# Reshaping a nanobody against a Sel1 repeat protein

Our target was a Sel1 repeat family protein from Jiella, possibly a single domain of it: MDIQGFLASVENGGAYVEADLLVDLGMRAALGRDGGVDLVSAHMYFNLADRKGAAGAAVYRQDVAQQMTRAEIVQALKAARHWLSLH

Our starting binder was this nanobody, numbered sequentially rather than by an antibody scheme: QVQLQESGGGLVQPGGSLRLSCAASGTNLSLNPMGWYRQAPGKERELVASIPPRNRTMYAESVEGRFTISRDNVKNTLYLQMNSLKPEDTAMYYCRDYKRGSWGQGTQVTVSS

A model of the two together, with the target as the first chain:
């Protein structure tokens, strides 16, 4: 199930469930659980989680950003804006 | 102010075990997302394990099955149980409080024969 389908299936659970899922996705990306560390995706997911009120998401985002180039951070910010335009 | 103090590091042989502790003051760990990071000489600090407020721990692939993050809400202390230690686990280990963005001072773990 992709993130869009999962989020739709729990919409009555509110933003709380969605924010927790986004933290999980960010952590999987940052920990390399899906075939290697992906800091661009981690940053995007933590940014989205922060916007949805997940505790600690801003700090998760800041921590991964410290390991990223400016270009990677710009890429992650664009990805987050694109995601929000679709949802 | 939030203060985090790591302890429990030391020198251990390959295959050995250590339990790291992170005692917290100025914050309630039971409500905070927390993590353990490590930094080997000449390398970037890397996330090793995370524990959110709810019970959904996650680990780096390199430590999965060997390390366990946990917390004791009565003692306000975060733990990292490290089993089957390998030389590549040698690093300074840091506790991280994601609510306030605090770091501890670190505790050295050295795995060598």
């Amino acid at each position: 199930m992709d993130i869009q389908g999962f989020l739709a299936s729990v919409e009555n659970g509110g933003a709380y469930v969605e924010a927790d899922l986004l933290v999980d996705l960010g952590m999987r990306a940052a920990l390399g659980r899906d075939g290697g560390v992906d800091l661009v995706s981690a940053h995007m997911y933590f940014n989205l989680a922060d916007r949805k009120g997940a505790a600690g998401a801003a700090v998760y985002r800041q921590d991964v950003a410290q390991q990223m180039t400016r270009a990677e951070i710009v890429q992650a910010l664009k990805a987050a804006r694109h995601w929000l335009s679709l949802h | 102010q939030v203060q985090l103090q790591e302890s429990g590091g030391g020198l251990v042989q390959p295959g050995g075990s250590l339990r790291l502790s992170c005692a917290a003051s100025g914050t309630n760990l039971s409500l905070n997302p927390m993590g353990w990071y490590r930094q080997a000489p000449g390398k970037e600090r890397e996330l090793v394990a995370s524990i959110p407020p709810r019970n959904r721990t996650m680990y780096a692939e390199s430590v999965e099955g060997r390390f366990t993050i946990s917390r004791d809400n009565v003692k306000n202390t975060l733990y990292l149980q490290m089993n089957s230690l390998k030389p590549e686990d040698t690093a300074m280990y840091y506790c991280r409080d994601y609510k306030r963005g605090s770091w501890g001072q670190g505790t050295q773990v050295t795995v060598s024969s």

The site was mostly helical. It offered acidic Asp20, Asp24 and Asp63, greasy Met27, Leu31, Val59 and Tyr60, and a basic loop residue, Arg33. Every structure and binding outcome here was computed, not measured. Each mutant was built on, and compared with, the best design so far, the incumbent.

## p.Leu31Gly + p.Tyr59Val

The binder's Leu31, in CDR1, had no lasting contact, while its Tyr59, in CDR2, hydrogen-bonded through the backbone to target Arg33. The mutant was predicted to bind more tightly and became the incumbent. Gly31 stayed disengaged and Val59 kept the bond, so the contacts did not explain the gain.

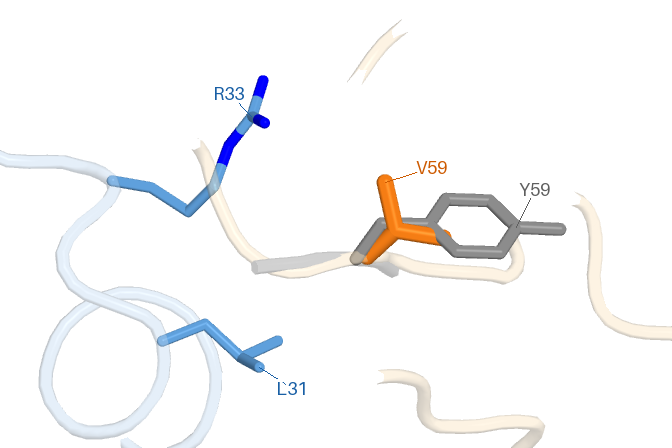
The p.Tyr59Val change, with the old side chain gray, the new one orange, and target Leu31 and Arg33 blue. Throughout, dashed lines are the polar contacts of just the one model drawn; only those that persist from model to model count as bonds in the text.

## p.Tyr98Lys

In CDR3, Tyr98 rested against target Val59 and Tyr60. Lysine was predicted to be severely damaging, and no reliable complex emerged. A flexible, charged chain probably made a poor substitute for a ring on this hydrophobic patch.

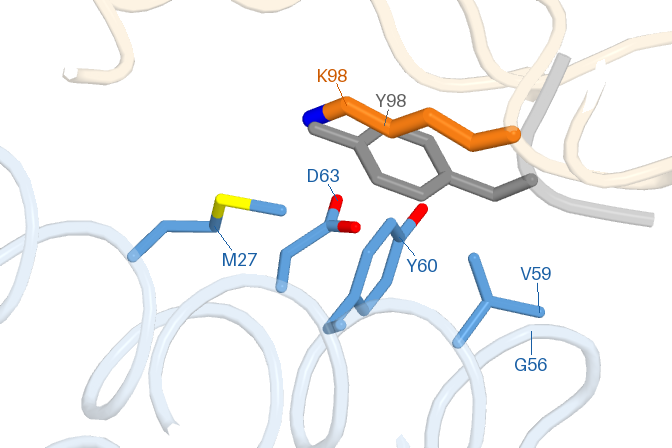
The p.Tyr98Lys change near target Val59, Tyr60 and Asp63.

## p.Tyr98Trp + p.Gly101Ala

Tyr98 lay on that same patch, and its CDR3 neighbor Gly101 only grazed target Val59. The pair was predicted to bind far more tightly and was carried forward. Trp98 kept both contacts, reached target Met27 and hydrogen-bonded to Asp63, while Ala101 settled against target Val59. The larger indole, with its NH donor, and the added methyl could both have contributed.

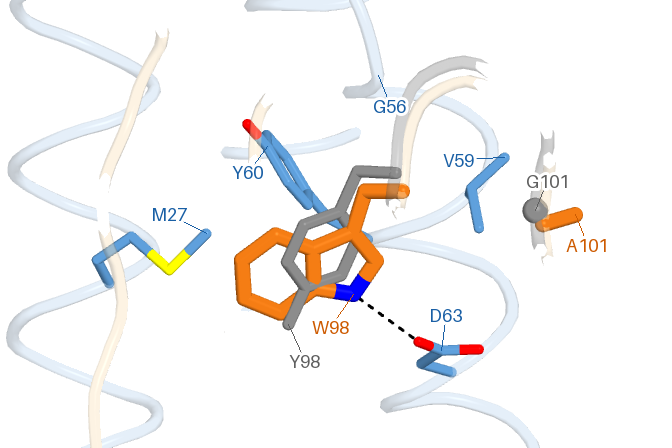
The p.Tyr98Trp and p.Gly101Ala changes beside target Met27, Val59, Tyr60 and Asp63.

## p.Val59Trp + p.Trp98Tyr

The binder's Val59 held the backbone bond to target Arg33, and Trp98 spanned target Met27, Val59, Tyr60 and Asp63. This mutant was predicted to bind much worse. Trp59 merely brushed target Leu31 and Arg33, and Tyr98 kept the packing without the Asp63 bond. Either lost hydrogen bond might have mattered.

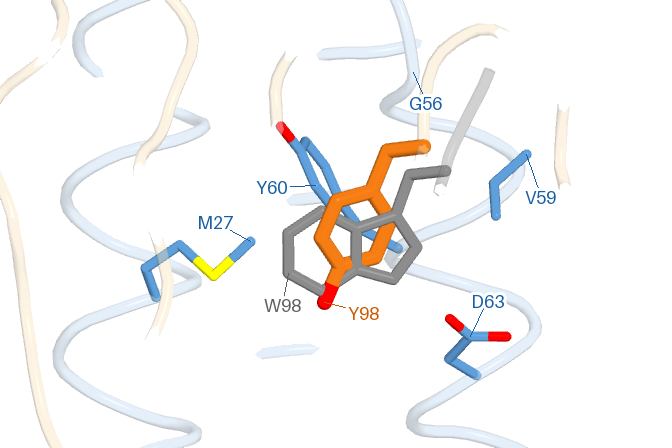
The p.Trp98Tyr change among target Met27, Val59, Tyr60 and Asp63.

## p.Arg96Leu

Arg96, in CDR3, formed a salt bridge with target Asp63. With leucine, the binder was predicted to bind far more weakly, and it could not be placed with confidence. Leucine cannot pair with a carboxylate, so this lone change suggested that the bridge was an anchor.

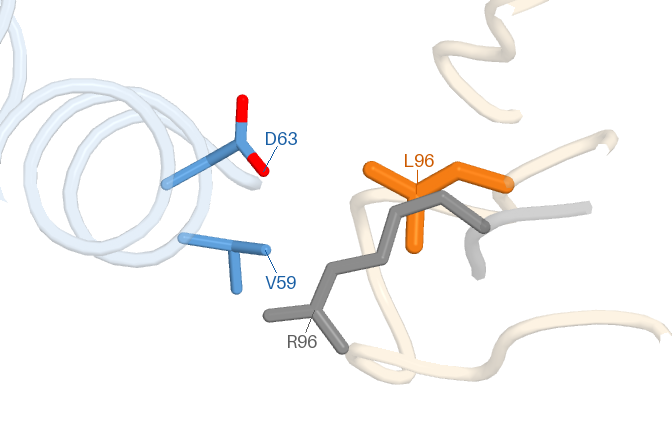
The p.Arg96Leu change near target Val59 and Asp63.

## p.Pro33Leu + p.Arg54Met

Pro33, in CDR1, leaned on target Tyr60, and Arg54, in CDR2, paired with target Asp20. Replacing both was predicted to be highly damaging, leaving no dependable model of the complex. Lost charge pairing or a disturbed CDR1 could have been responsible.

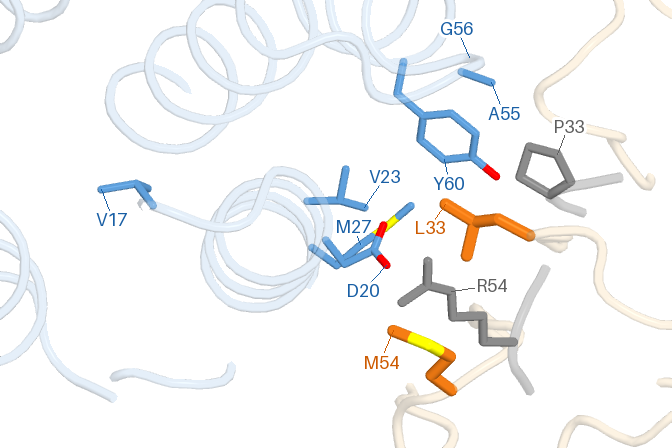
The p.Pro33Leu and p.Arg54Met changes near target Asp20, Met27 and Tyr60.

## p.Val59Tyr + p.Trp98Tyr

Here the binder's Val59, bonded to target Arg33, and Trp98, on the hydrophobic patch, both reverted to tyrosine. The result was predicted to bind far worse. Tyr59 only skimmed target Leu31 and Arg33, and Tyr98 lost target Met27 and Asp63. Pro33 also left target Tyr60, and framework Glu61 lost its backbone bond to target Leu31, suggesting a wider loosening.

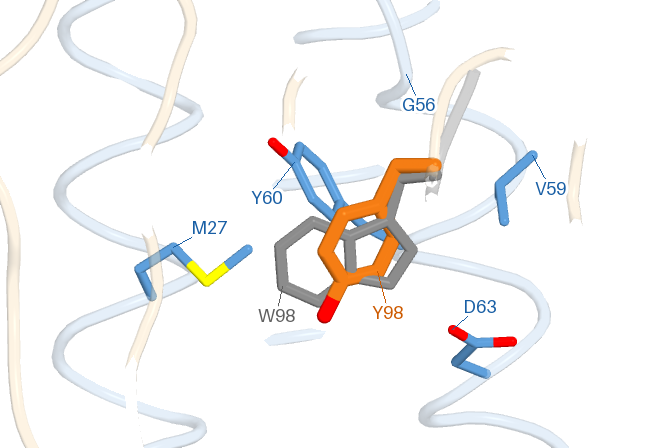
The p.Trp98Tyr change with target Met27, Val59, Tyr60 and Asp63.

## p.Arg56Gln + p.Arg96Asp

Arg56, in CDR2, bridged to target Asp24, as Arg96 did to Asp63. The mutant was predicted to bind much more weakly, with no trustworthy docking. Two positive charges were gone, and Asp96 would probably have repelled target Asp63.

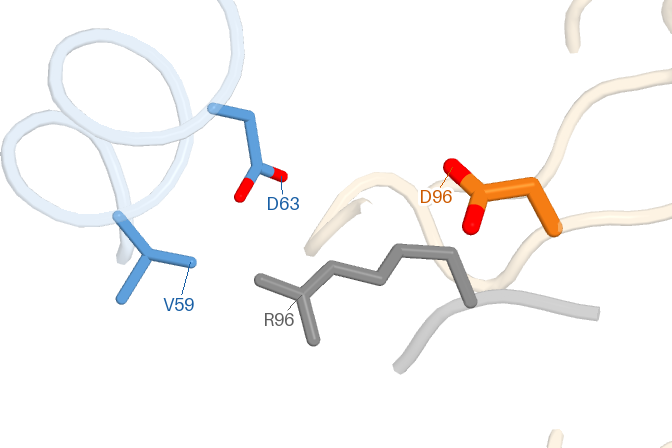
The p.Arg96Asp change near target Val59 and Asp63.

## p.Pro33Tyr + p.Met58Lys

Pro33 touched target Tyr60, while Met58, in CDR2, nestled among target Asp24, Met27, Arg28 and Leu31. These changes were predicted to be very damaging, and the binding arrangement became uncertain. Tyrosine may have been too bulky, or lysine unwelcome beside target Arg28 and its greasy neighbors.

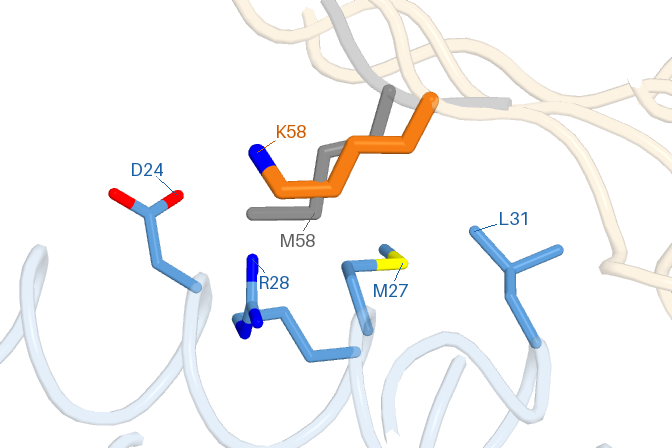
The p.Met58Lys change among target Asp24, Met27, Arg28 and Leu31.

## p.Arg56Met + p.Trp98Ala

Arg56 paired with target Asp24, and Trp98 covered the hydrophobic patch while bonding to target Asp63. This version was predicted to bind far worse. Met56 held nothing consistently, and Ala98 retained only target Val59 and Tyr60. Framework Leu47 gained target Met27, but Arg45 lost its backbone bond to target Gln67 and Ala101 left target Val59. Removing both a charge and a large ring probably unsettled the fit.

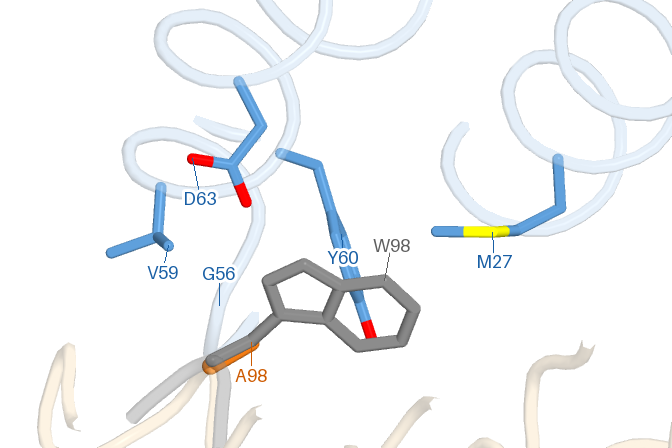
The p.Trp98Ala change beside target Met27, Val59, Tyr60 and Asp63.

## p.Val59Ala + p.Arg96Leu

The binder's Val59 bonded to target Arg33, and Arg96 to target Asp63. The mutant was predicted to bind far more weakly and yielded no convincing complex. Leu96 had done as much alone, so we learned little about alanine.

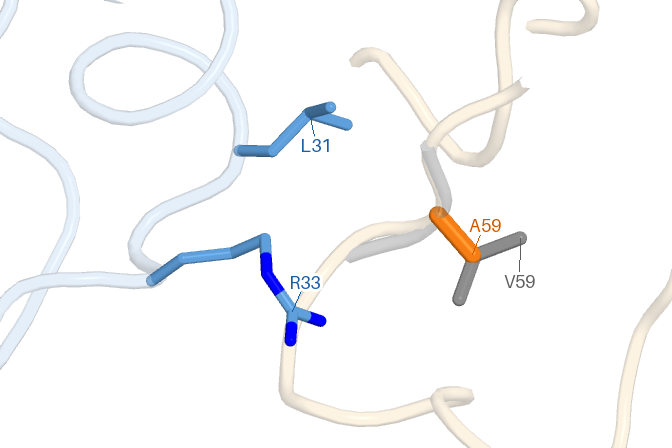
The p.Val59Ala change near target Leu31 and Arg33, with the mutant laid onto the earlier design's pose.

## p.Arg56Lys + p.Val59Leu

Arg56 bridged to target Asp24, and the binder's Val59 backbone met target Arg33. This conservative pair was predicted to bind worse. Leu59 kept the bond and framework Glu64 gained packing against target Arg33, but Lys56 found no stable partner. Perhaps lysine lacked arginine's reach and forked geometry, though leucine could have shared the blame.

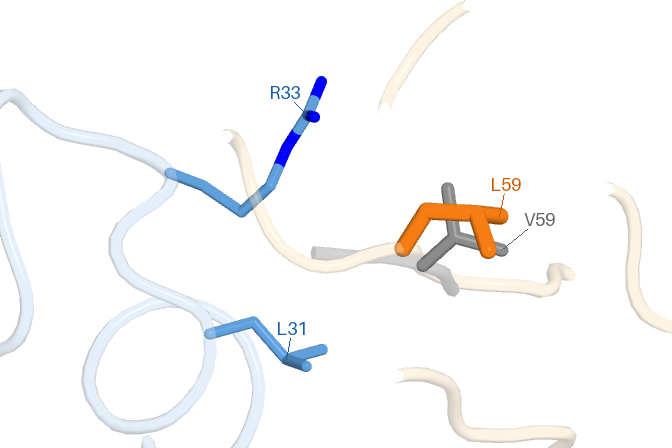
The p.Val59Leu change beside target Leu31 and Arg33.

## p.Arg56Asn + p.Trp98Tyr

Arg56 engaged target Asp24, while Trp98 engaged target Met27, Val59, Tyr60 and Asp63. The mutant was predicted to bind more weakly. Asn56 made no persistent contact, and Tyr98 kept only target Val59 and Tyr60. The missing bridge and the smaller ring were both plausible causes.

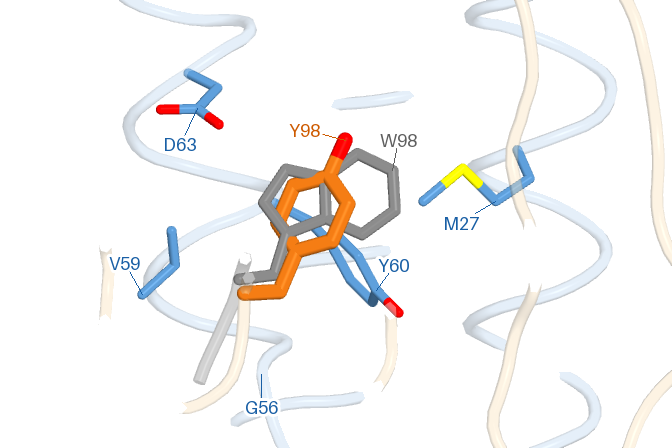
The p.Trp98Tyr change near target Met27, Val59, Tyr60 and Asp63.

## p.Pro33Ile + p.Arg96Ile

Pro33 sat against target Tyr60, and Arg96 paired with target Asp63. Two isoleucines were predicted to be severely damaging, and no credible placement was found. As with leucine at 96, losing the salt bridge may have been enough.

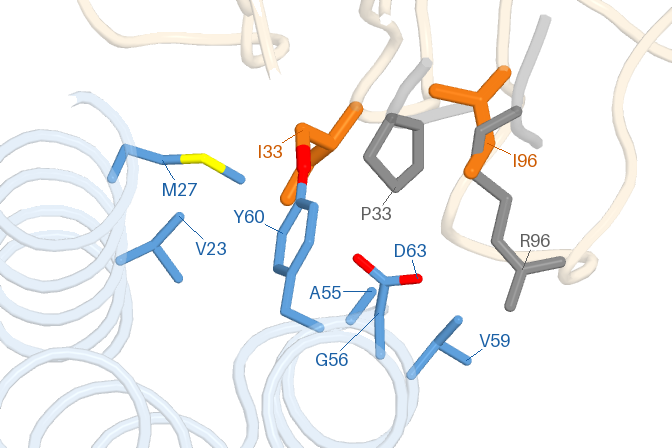
The p.Pro33Ile and p.Arg96Ile changes near target Met27, Tyr60 and Asp63.

## p.Pro52Ser

Pro52, in CDR2, had no regular contact with the target. Serine was predicted to be advantageous, and this mutant became the incumbent. Ser52 stayed clear of the target too, so contacts offered no explanation. Removing proline's constraint might have helped the loop present Arg54 and Arg56.

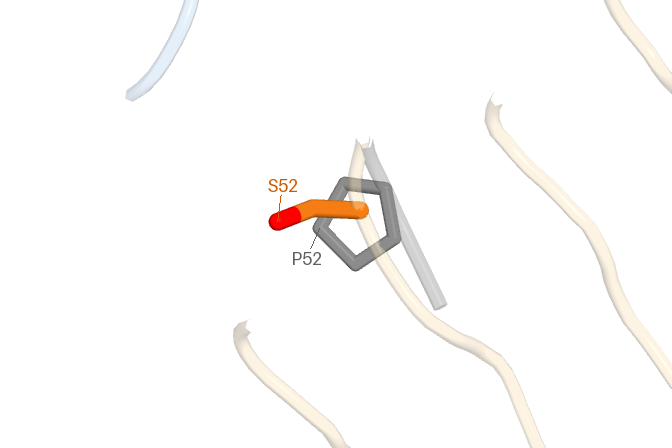
The p.Pro52Ser change, with no target residue close enough to be drawn.

## p.Ala101Met

Ala101 tucked against target Val59. With methionine there, the binder was predicted to bind much worse. Met101 still touched that valine, so the contacts alone did not account for the drop. Possibly the longer chain was cramped.

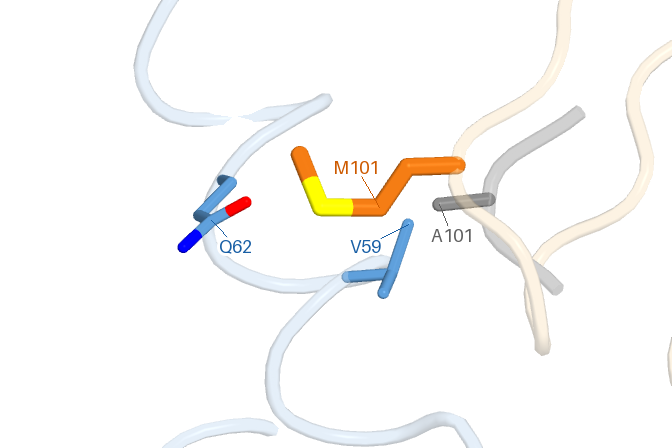
The p.Ala101Met change beside target Val59 and Gln62.

## p.Pro33Leu

Pro33, resting on target Tyr60, was now changed by itself. The mutant was predicted to bind more weakly. Leu33 touched target Val23 and Met27 instead, and framework Tyr37 lost its hydrogen bond to target Asp63. The new packing apparently did not repay those losses.

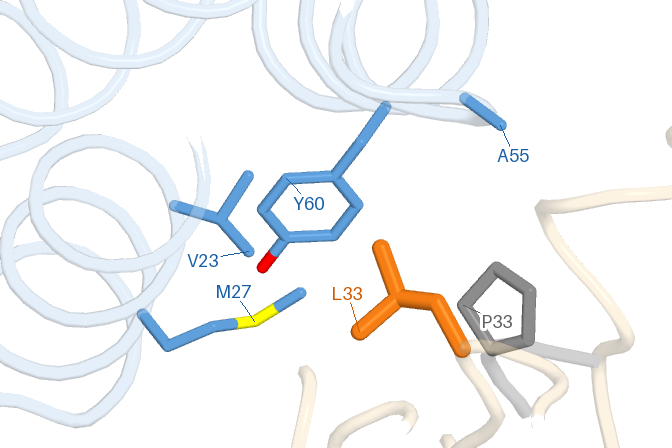
The p.Pro33Leu change among target Val23, Met27 and Tyr60.

## What this target wanted

The best design carried p.Leu31Gly + p.Pro52Ser + p.Tyr59Val + p.Tyr98Trp + p.Gly101Ala. It had a confidently modelled interface and was predicted to bind far more tightly than the start.

Its sequence was: QVQLQESGGGLVQPGGSLRLSCAASGTNLSGNPMGWYRQAPGKERELVASISPRNRTMVAESVEGRFTISRDNVKNTLYLQMNSLKPEDTAMYYCRDWKRASWGQGTQVTVSS

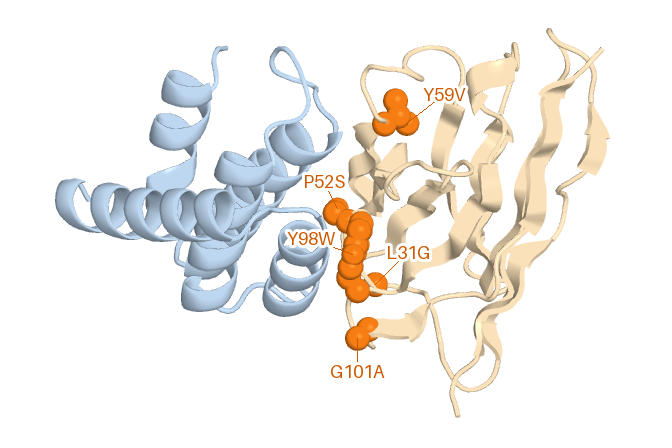
The final complex, with the target pale blue, the binder pale orange and the side chains that differ from the start as orange spheres.

The predictions favored binder arginines at 54, 56 and 96, facing target Asp20, Asp24 and Asp63, although only Arg96 was tested alone. On the hydrophobic patch, they favored Trp98, which combined broad packing with a hydrogen bond, together with compact Ala101 and Pro33. Met58, Leu47 and Ser50 covered the surface around target Met27 and Leu31, while framework Tyr37, Arg45, Glu61 and Glu64 added polar links. The binder's Val59 bonded through its backbone, and Ser52 was preferred without touching the target.

The predictions argued against removing the charge at 96, putting lysine at 98, lengthening 101 to methionine or trading Pro33 for leucine. More tentatively, since these changes came in pairs, they argued against replacing Arg54, Arg56 or Met58, or shrinking Trp98.